Designing an antibody Fv against Cas2e

The target is the bacterial type I-E CRISPR-associated endoribonuclease Cas2e.

Target sequence: MALVVVVTRDVADRFRGYLASVMLEVSTGVYVAPRMNKGVRERTWSVLAEWHRCEPRGSVAMVWRERTRSGVSGSRSWGRR

Starting design, numbered sequentially along each chain: VH: EVQLVESGGGLVKPGGSLKLSCTASGFTFRLYQMSWVRQTPEKRLEWVAFINGLGSLKYYPDTVKGRFTISRDNAENTLYLQMSSLKSEDTAIYYCARDEYLAFGYWGLGTTLTVSS VL: DIQMTQSPSSLSASLGGRVTITCKASQDIGQYIAWYQHKPGKGPRLLIHYANKLIPGIPSRFSGSGSGRDYSFSISNLEPEDVATYYCLQVDYKYSFGAGTKLELK

Predicted structure:
């Protein structure tokens, strides 16, 4: 379980609908899930990435913190910020 | 209207193989993650395979891993489940399900697999 | 893997009444639980996702609640159409269903 943050800009309405169903919209285009497991995070990103491939508009960034021996945090993004 | 139609079920002997199909219509198939879920004769629901829209991400429970392969043809709007090394425990009604919002929002009516000698 | 312990396995209740079904997860699942209705001869019907979010078109007499490991599903004002088996589902990159609860009317 990890805190996950997704930031969107100029994306289609279906992105907002999906993210709002699995995360909290804390500001316009900013979504937070306090306790998202890795499986849900990976599937969420997979949906967003496929939707962008079909309609390449706007930008999305997802960041999270993983507790690992290397201390690696994860991030994924596409589009311009 | 979203429609999911499964086919390919039947009677198979233990150790046999069978491929299930699910034809999708009423939505843009490639945008949706899909799963196969089965209902056993004991009325338990068991998830058996997951595939993302691209087909690049697949998950299986340990009970079927190595024996079942999920795949999709986005040009033909069809989801597949290749099953091999079938056991009597695989006897079930198999449902094709559209995954959305981390839940199975739409299901077909199912196709029945019976594994018996 | 996460295990979902659903109870009771069956229950009987009167029209107009209220029932509650519970699912306990083997670990914290962060609200990633859904509830399904299943009738013979039909595909399962999604009622609730993310613990307490009602699917559009589902009557408000269905509700869900809970946090952490402990989750509940309730039906109020029971109607004849509510005779079915109900399942919880936990979601990760693997999915785990509860064993089901068969609801009958007296």
């Amino acid at each position: 379980m990890a805190l996950v943050v997704v930031v969107t800009r100029d994306v289609a309405d279906r992105f907002r609908g999906y993210l709002a169903s699995v995360m909290l919209e804390v500001s316009t285009g900013v979504y937070v899930a306090p306790r998202m497991n890795k499986g849900v995070r990976e599937r969420t990103w997979s949906v967003l990435a496929e939707w962008h491939r079909c309609e390449p508009r706007g930008s999305v960034a997802m960041v999270w913190r993983e507790r690992t021996r290397s201390g690696v945090s994860g991030s994924r993004s596409w589009g311009r910020r | 209207e979203v429609q999911l139609v499964e086919s390919g079920g039947g009677l198979v002997k233990p150790g046999g193989s069978l491929k299930l199909s699910c034809t999708a219509s009423g939505f843009t198939f490639r945008l949706y993650q899909m799963s196969w879920v089965r209902q056993t004769p004991e009325k338990r629901l068991e998830w058996v395979a997951f595939i993302n829209g691209l087909g690049s991400l697949k998950y299986y429970p340990d009970t079927v891993k190595g024996r079942f392969t999920i795949s999709r043809d986005n040009a033909e709007n069809t989801l597949y489940l290749q099953m091999s090394s079938l056991k009597s425990e695989d006897t079930a009604i198999y449902y094709c399900a559209r995954d959305e919002y981390l839940a199975f929002g739409y299901w077909g009516l199912g196709t029945t697999l019976t594994v018996s000698s | 893997d996460i295990q979902m312990t659903q109870s009771p396995s069956s229950l009987s209740a009167s029209l107009g009444g209220r029932v509650t079904i519970t699912c306990k997860a083997s670990q914290d699942i962060g609200q990633y639980i859904a509830w399904y209705q299943h009738k013979p001869g039909k595909g399962p019907r999604l009622l609730i996702h993310y613990a307490n979010k009602l699917i559009p078109g589902i009557p408000s007499r269905f509700s869900g609640s809970g946090s952490g490991r402990d989750y509940s599903f309730s039906i109020s004002n029971l109607e004849p159409e509510d005779v079915a088996t109900y399942y919880c589902l936990q979601v990760d990159y693997k999915y785990s269903f509860g064993a089901g609860t068969k609801l009958e009317l007296k």

All structures and binding effects here are computed predictions, not measurements.

1. VL D28 in CDR-L1 forms a salt bridge with target R35. Does VL D28G strengthen or weaken the complex? It is predicted to strengthen it, and this variant becomes the parent sequence. Glycine makes no steady contact, but VH L31 now meets target E50, and the backbone hydrogen bond from VL V91 moves from target N37 to R43. These shifts do not clearly explain the gain.

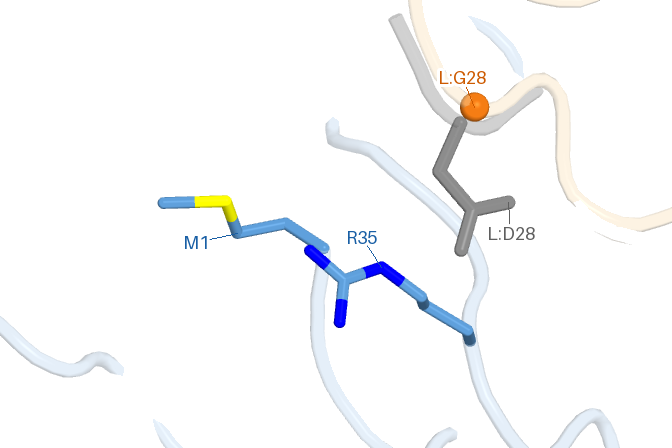
VL D28G near target M1 and R35, with the old side chain gray, the new one orange and target residues blue. The close-ups each come from a single predicted structure, whose polar contacts are dashed; a bond that most other predictions lack is treated as absent in the text.

2. VL G30 grazes target R35, VL H49 rests on target S21, and the VL V91 backbone hydrogen-bonds to target R43. What does VL G30N/H49E/V91P do to affinity? It sharply reduces predicted affinity, and no reliable complex emerges. Proline may distort CDR-L3, though any of the mutations could be responsible.

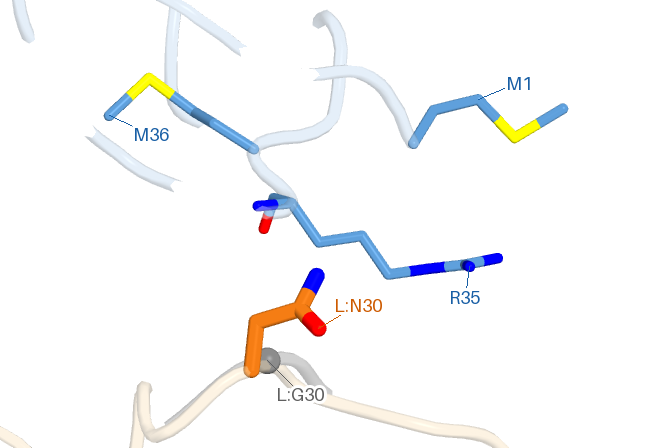
VL G30N laid onto the parent's pose, with target M1, R35 and M36.

3. VH L54 in CDR-H2 only brushes target E50 and R53. Is VH L54G likely to hurt the interaction? No, predicted binding stays about the same, and the parent sequence is kept. Glycine still skims target E50, so the leucine side chain probably contributes little.

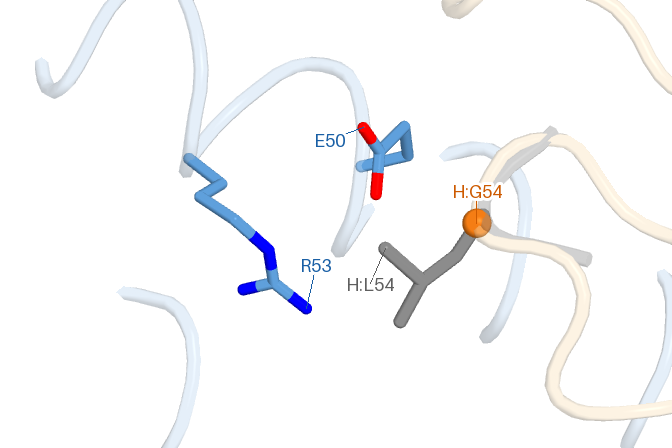
VH L54G beside target E50 and R53.

4. VL Y32 in CDR-L1 hydrogen-bonds to the backbone of target V22 and lies against target V40. Does VL Y32W help or harm binding? It harms predicted binding badly, leaving no convincing bound arrangement. Tryptophan lacks the hydroxyl and has a larger ring system, which may not fit this spot.

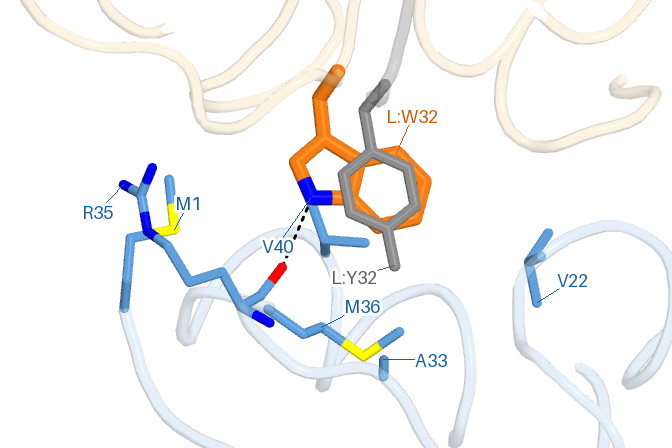
VL Y32W among target V22, M36 and V40.

5. VH L102 touches target V22, the VL V91 backbone bonds to target R43, and VL D92 hydrogen-bonds to target N37 and R43. Is VH L102Y with VL V91M/D92E an improvement? No, it is a large predicted regression, and the binder cannot be placed with confidence. Every replacement is bigger, which suggests crowding without identifying a culprit.

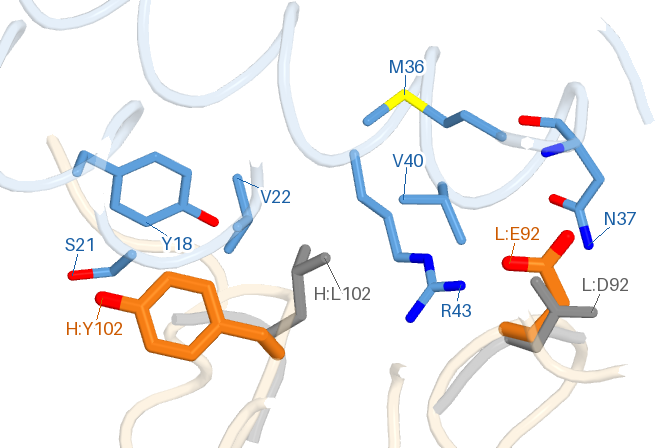
VH L102Y and VL D92E laid onto the parent's pose, with target V22, N37, V40 and R43.

6. VH N52 in CDR-H2 hydrogen-bonds to target S46. What happens when the binder carries VH N52M? Binding is expected to stay about level, so the parent sequence stands. Methionine lies along target S46, V47 and E50, and the backbones of VH G53 and L54 bond to target E50. These gains may just offset the losses, which include the hydrogen bond to target S46 and another between VH Y59 and target E42.

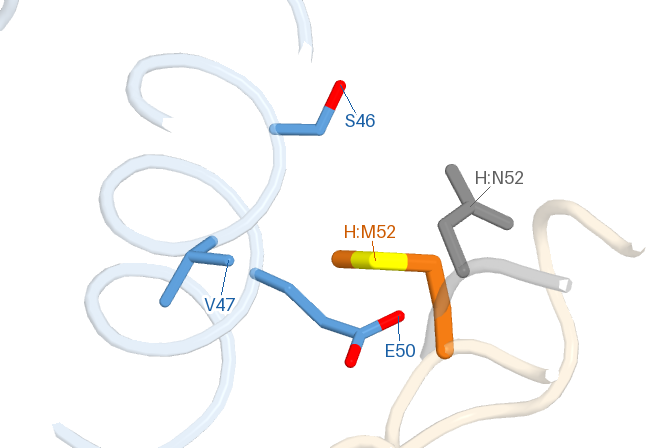
VH N52M with target S46, V47 and E50.

7. VL D92 in CDR-L3 hydrogen-bonds to target N37 and R43 through its backbone, and to N37 through its side chain. Does VL D92S strengthen or weaken the complex? It strengthens the modelled complex and joins VL D28G in the parent sequence. Serine keeps those bonds, while new packing pairs VH Q33 with target R43, VH L57 with target E42, and VL Y93 with target M1. A small, neutral hydrogen-bonding group may let the surfaces settle together more easily than a carboxylate, which is costly to strip of water.

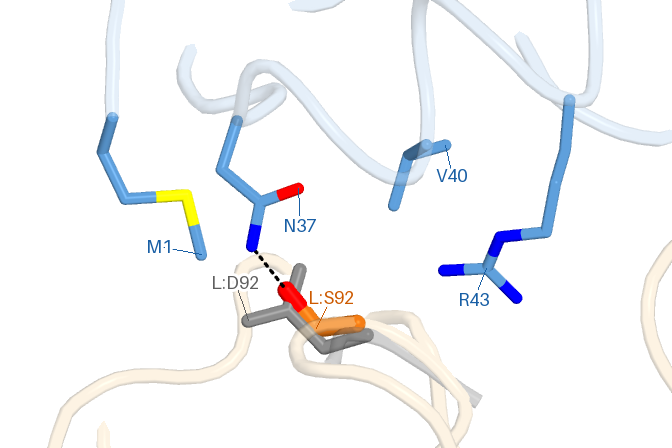
VL D92S with target M1, N37, V40 and R43.

8. VH D99 in CDR-H3 has only glancing contact with target Y18. What does VH D99G do to affinity? It reduces predicted affinity. Glycine has no lasting contact, VH Q33 trades packing against target R43 for a bond to its backbone, and packing against target E42 and E50 is lost. The aspartate may help shape the loop, which glycine would loosen.

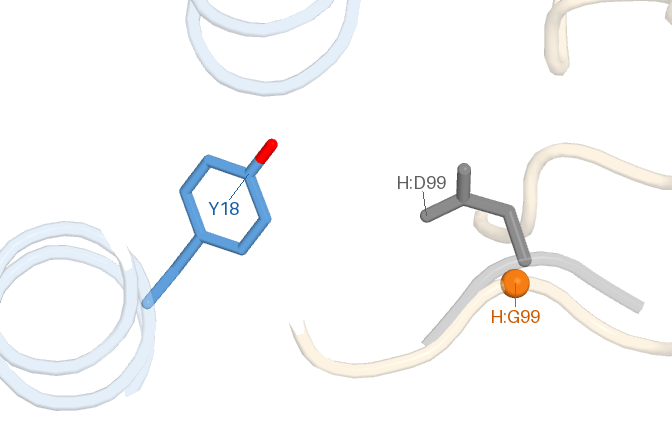
VH D99G near target Y18.

9. VH L102 in CDR-H3 sits against target V22. Is VH L102N likely to hurt the interaction? Yes, it is predicted to. Asparagine still reaches target V22, but VH Q33 and the VL S92 backbone lose contacts with target R43. A polar amide probably suits this hydrophobic patch less well than leucine.

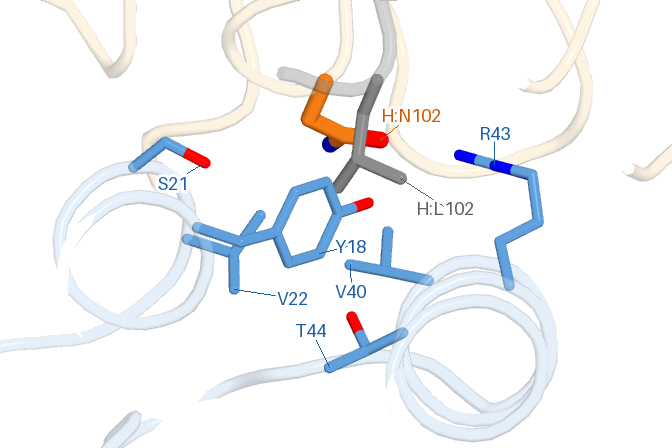
VH L102N among target Y18, V22, V40 and R43.

10. VL Y95 in CDR-L3 both lies against target R43 and hydrogen-bonds to it. Does VL Y95H help or harm binding? It harms computed binding. Histidine scarcely meets the arginine, probably because it is too short to replace tyrosine's ring and hydroxyl.

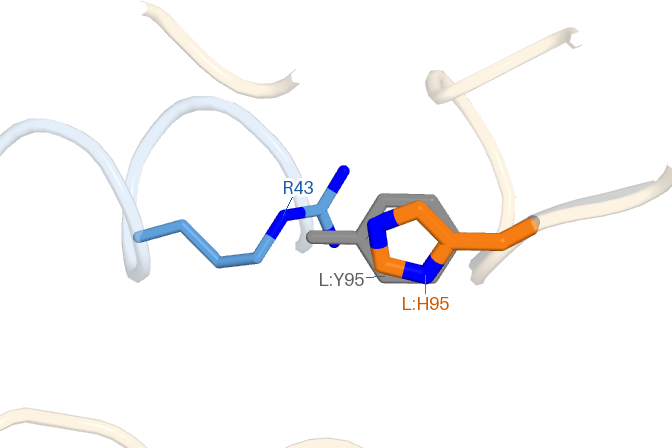
VL Y95H beside target R43.

11. VH L102 and VL Y50 both contact target V22, while VL G28 brushes target M1. Is VH L102Y with VL G28L/Y50F an improvement? No, predicted binding falls steeply, with no dependable model of the complex. VH L102Y also appears in variant 5, raising the suspicion that tyrosine is too bulky here, but neither variant isolates it.

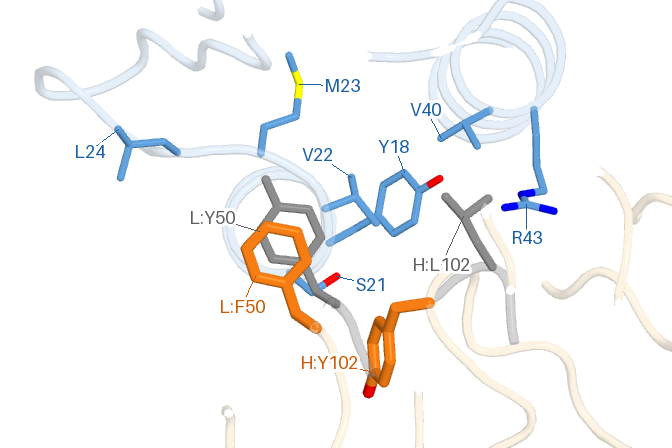
VH L102Y and VL Y50F with target S21, V22, L24 and V40.

12. VH Q33 in CDR-H1 rests against target R43 and V47. What happens when the binder carries VH Q33F? Binding is expected to deteriorate greatly, and the binder's position becomes uncertain. A rigid phenyl ring may not fit against this helix as the flexible, polar glutamine does.

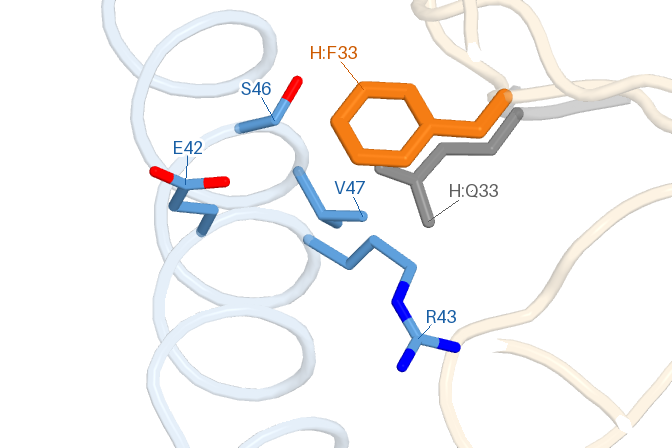
VH Q33F laid onto the parent's pose, with target E42, R43, S46 and V47.

13. VH L54 skims target E50 and R53, VH Y101 contacts target S21, and VL Y93 lies on target M1 and N37. Does VH L54D/Y101A with VL Y93K strengthen or weaken the complex? It is predicted to weaken it severely, and no trustworthy arrangement results. Losing the aromatic surfaces is a plausible cause, as is placing an acid near target E50, but the effects cannot be separated.

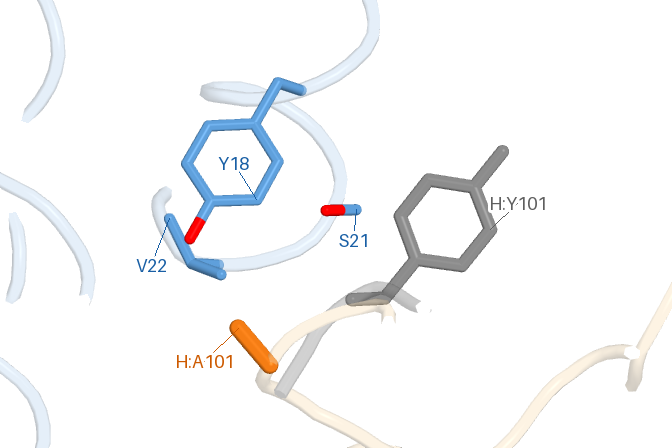
VH Y101A with target Y18, S21 and V22.

14. VH S56 in CDR-H2 and VL I55 in CDR-L2 make no steady target contact, and VL G28 only grazes target M1. What does VH S56T with VL G28D/I55M do to affinity? It raises predicted affinity, and the variant becomes the parent sequence. The restored VL D28 packs against target R35 and renews their salt bridge, while VL K53 gains contact with target S21. VH T56 and VL M55 form no lasting contacts but may act indirectly. The salt bridge cannot simply take the credit, since removing it is favorable in variant 1.

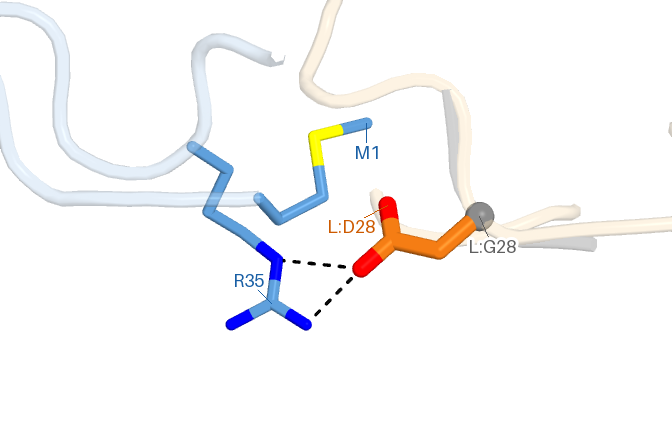
VL G28D near target M1 and R35.

15. VL V91 and Y95 hydrogen-bond to target R43, the former through its backbone, and VL Y93 touches target M1 and N37. Is VL V91W/Y93P/Y95D likely to hurt the interaction? Yes, the predicted loss is large. VL W91 packs against target V40 and R43, and the VL P93 backbone bonds to that arginine, but VL D95 has no steady partner. Losing VL Y95 probably contributes, as variant 10 suggests, though the other mutations may also cost something.

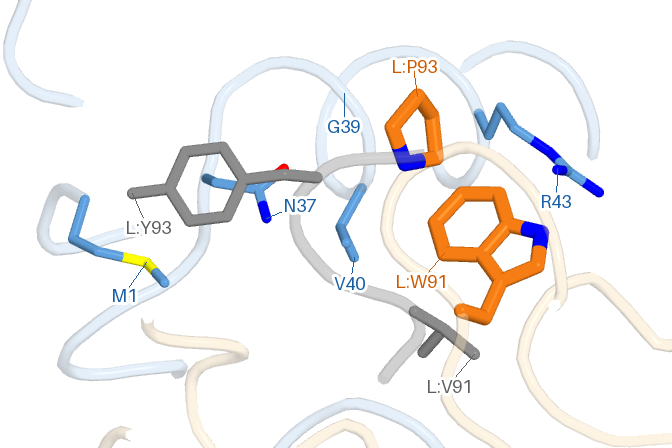
VL V91W/Y93P with target M1, N37, V40 and R43.

The best design is variant 14, predicted to bind far better than the start. With VL D28 restored, its net mutations are VH S56T and VL I55M/D92S.

Final design: VH: EVQLVESGGGLVKPGGSLKLSCTASGFTFRLYQMSWVRQTPEKRLEWVAFINGLGTLKYYPDTVKGRFTISRDNAENTLYLQMSSLKSEDTAIYYCARDEYLAFGYWGLGTTLTVSS VL: DIQMTQSPSSLSASLGGRVTITCKASQDIGQYIAWYQHKPGKGPRLLIHYANKLMPGIPSRFSGSGSGRDYSFSISNLEPEDVATYYCLQVSYKYSFGAGTKLELK

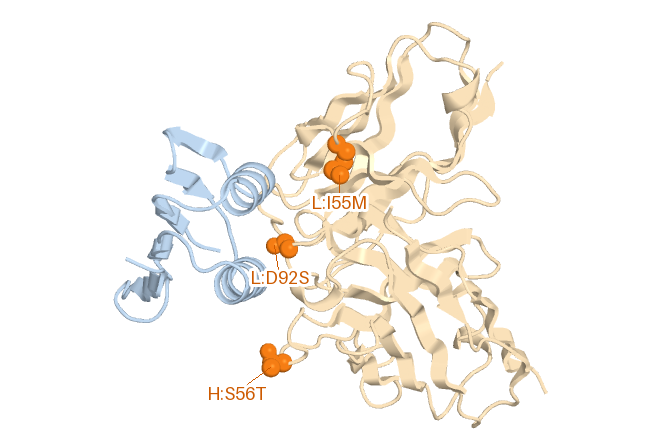
The final complex, with the target pale blue, the binder pale orange and side chains that differ from the start as orange spheres.

The predictions favor a binder that holds target N37 and R43 with CDR-L3: backbone hydrogen bonds from VL 91 and 92, a small neutral serine at VL 92, and a tyrosine at VL 95. Around target S21 and V22, they favor tyrosine at VL 32 and hydrophobic leucine at VH 102, with VH Y101 and VL H49, Y50 and K53 adding contacts. Along the target helix from S46 to C54, VH L31 and Q33 supply packing, while VH 52 tolerates methionine and VH 54 tolerates glycine. The value of the VL D28 salt bridge remains unsettled.

The predictions argue against bulkier side chains at VL 32 and VH 33, a polar amide at VH 102, a shorter side chain at VL 95 and glycine at VH 99. They also disfavor every variant here that replaces several close contact residues at once.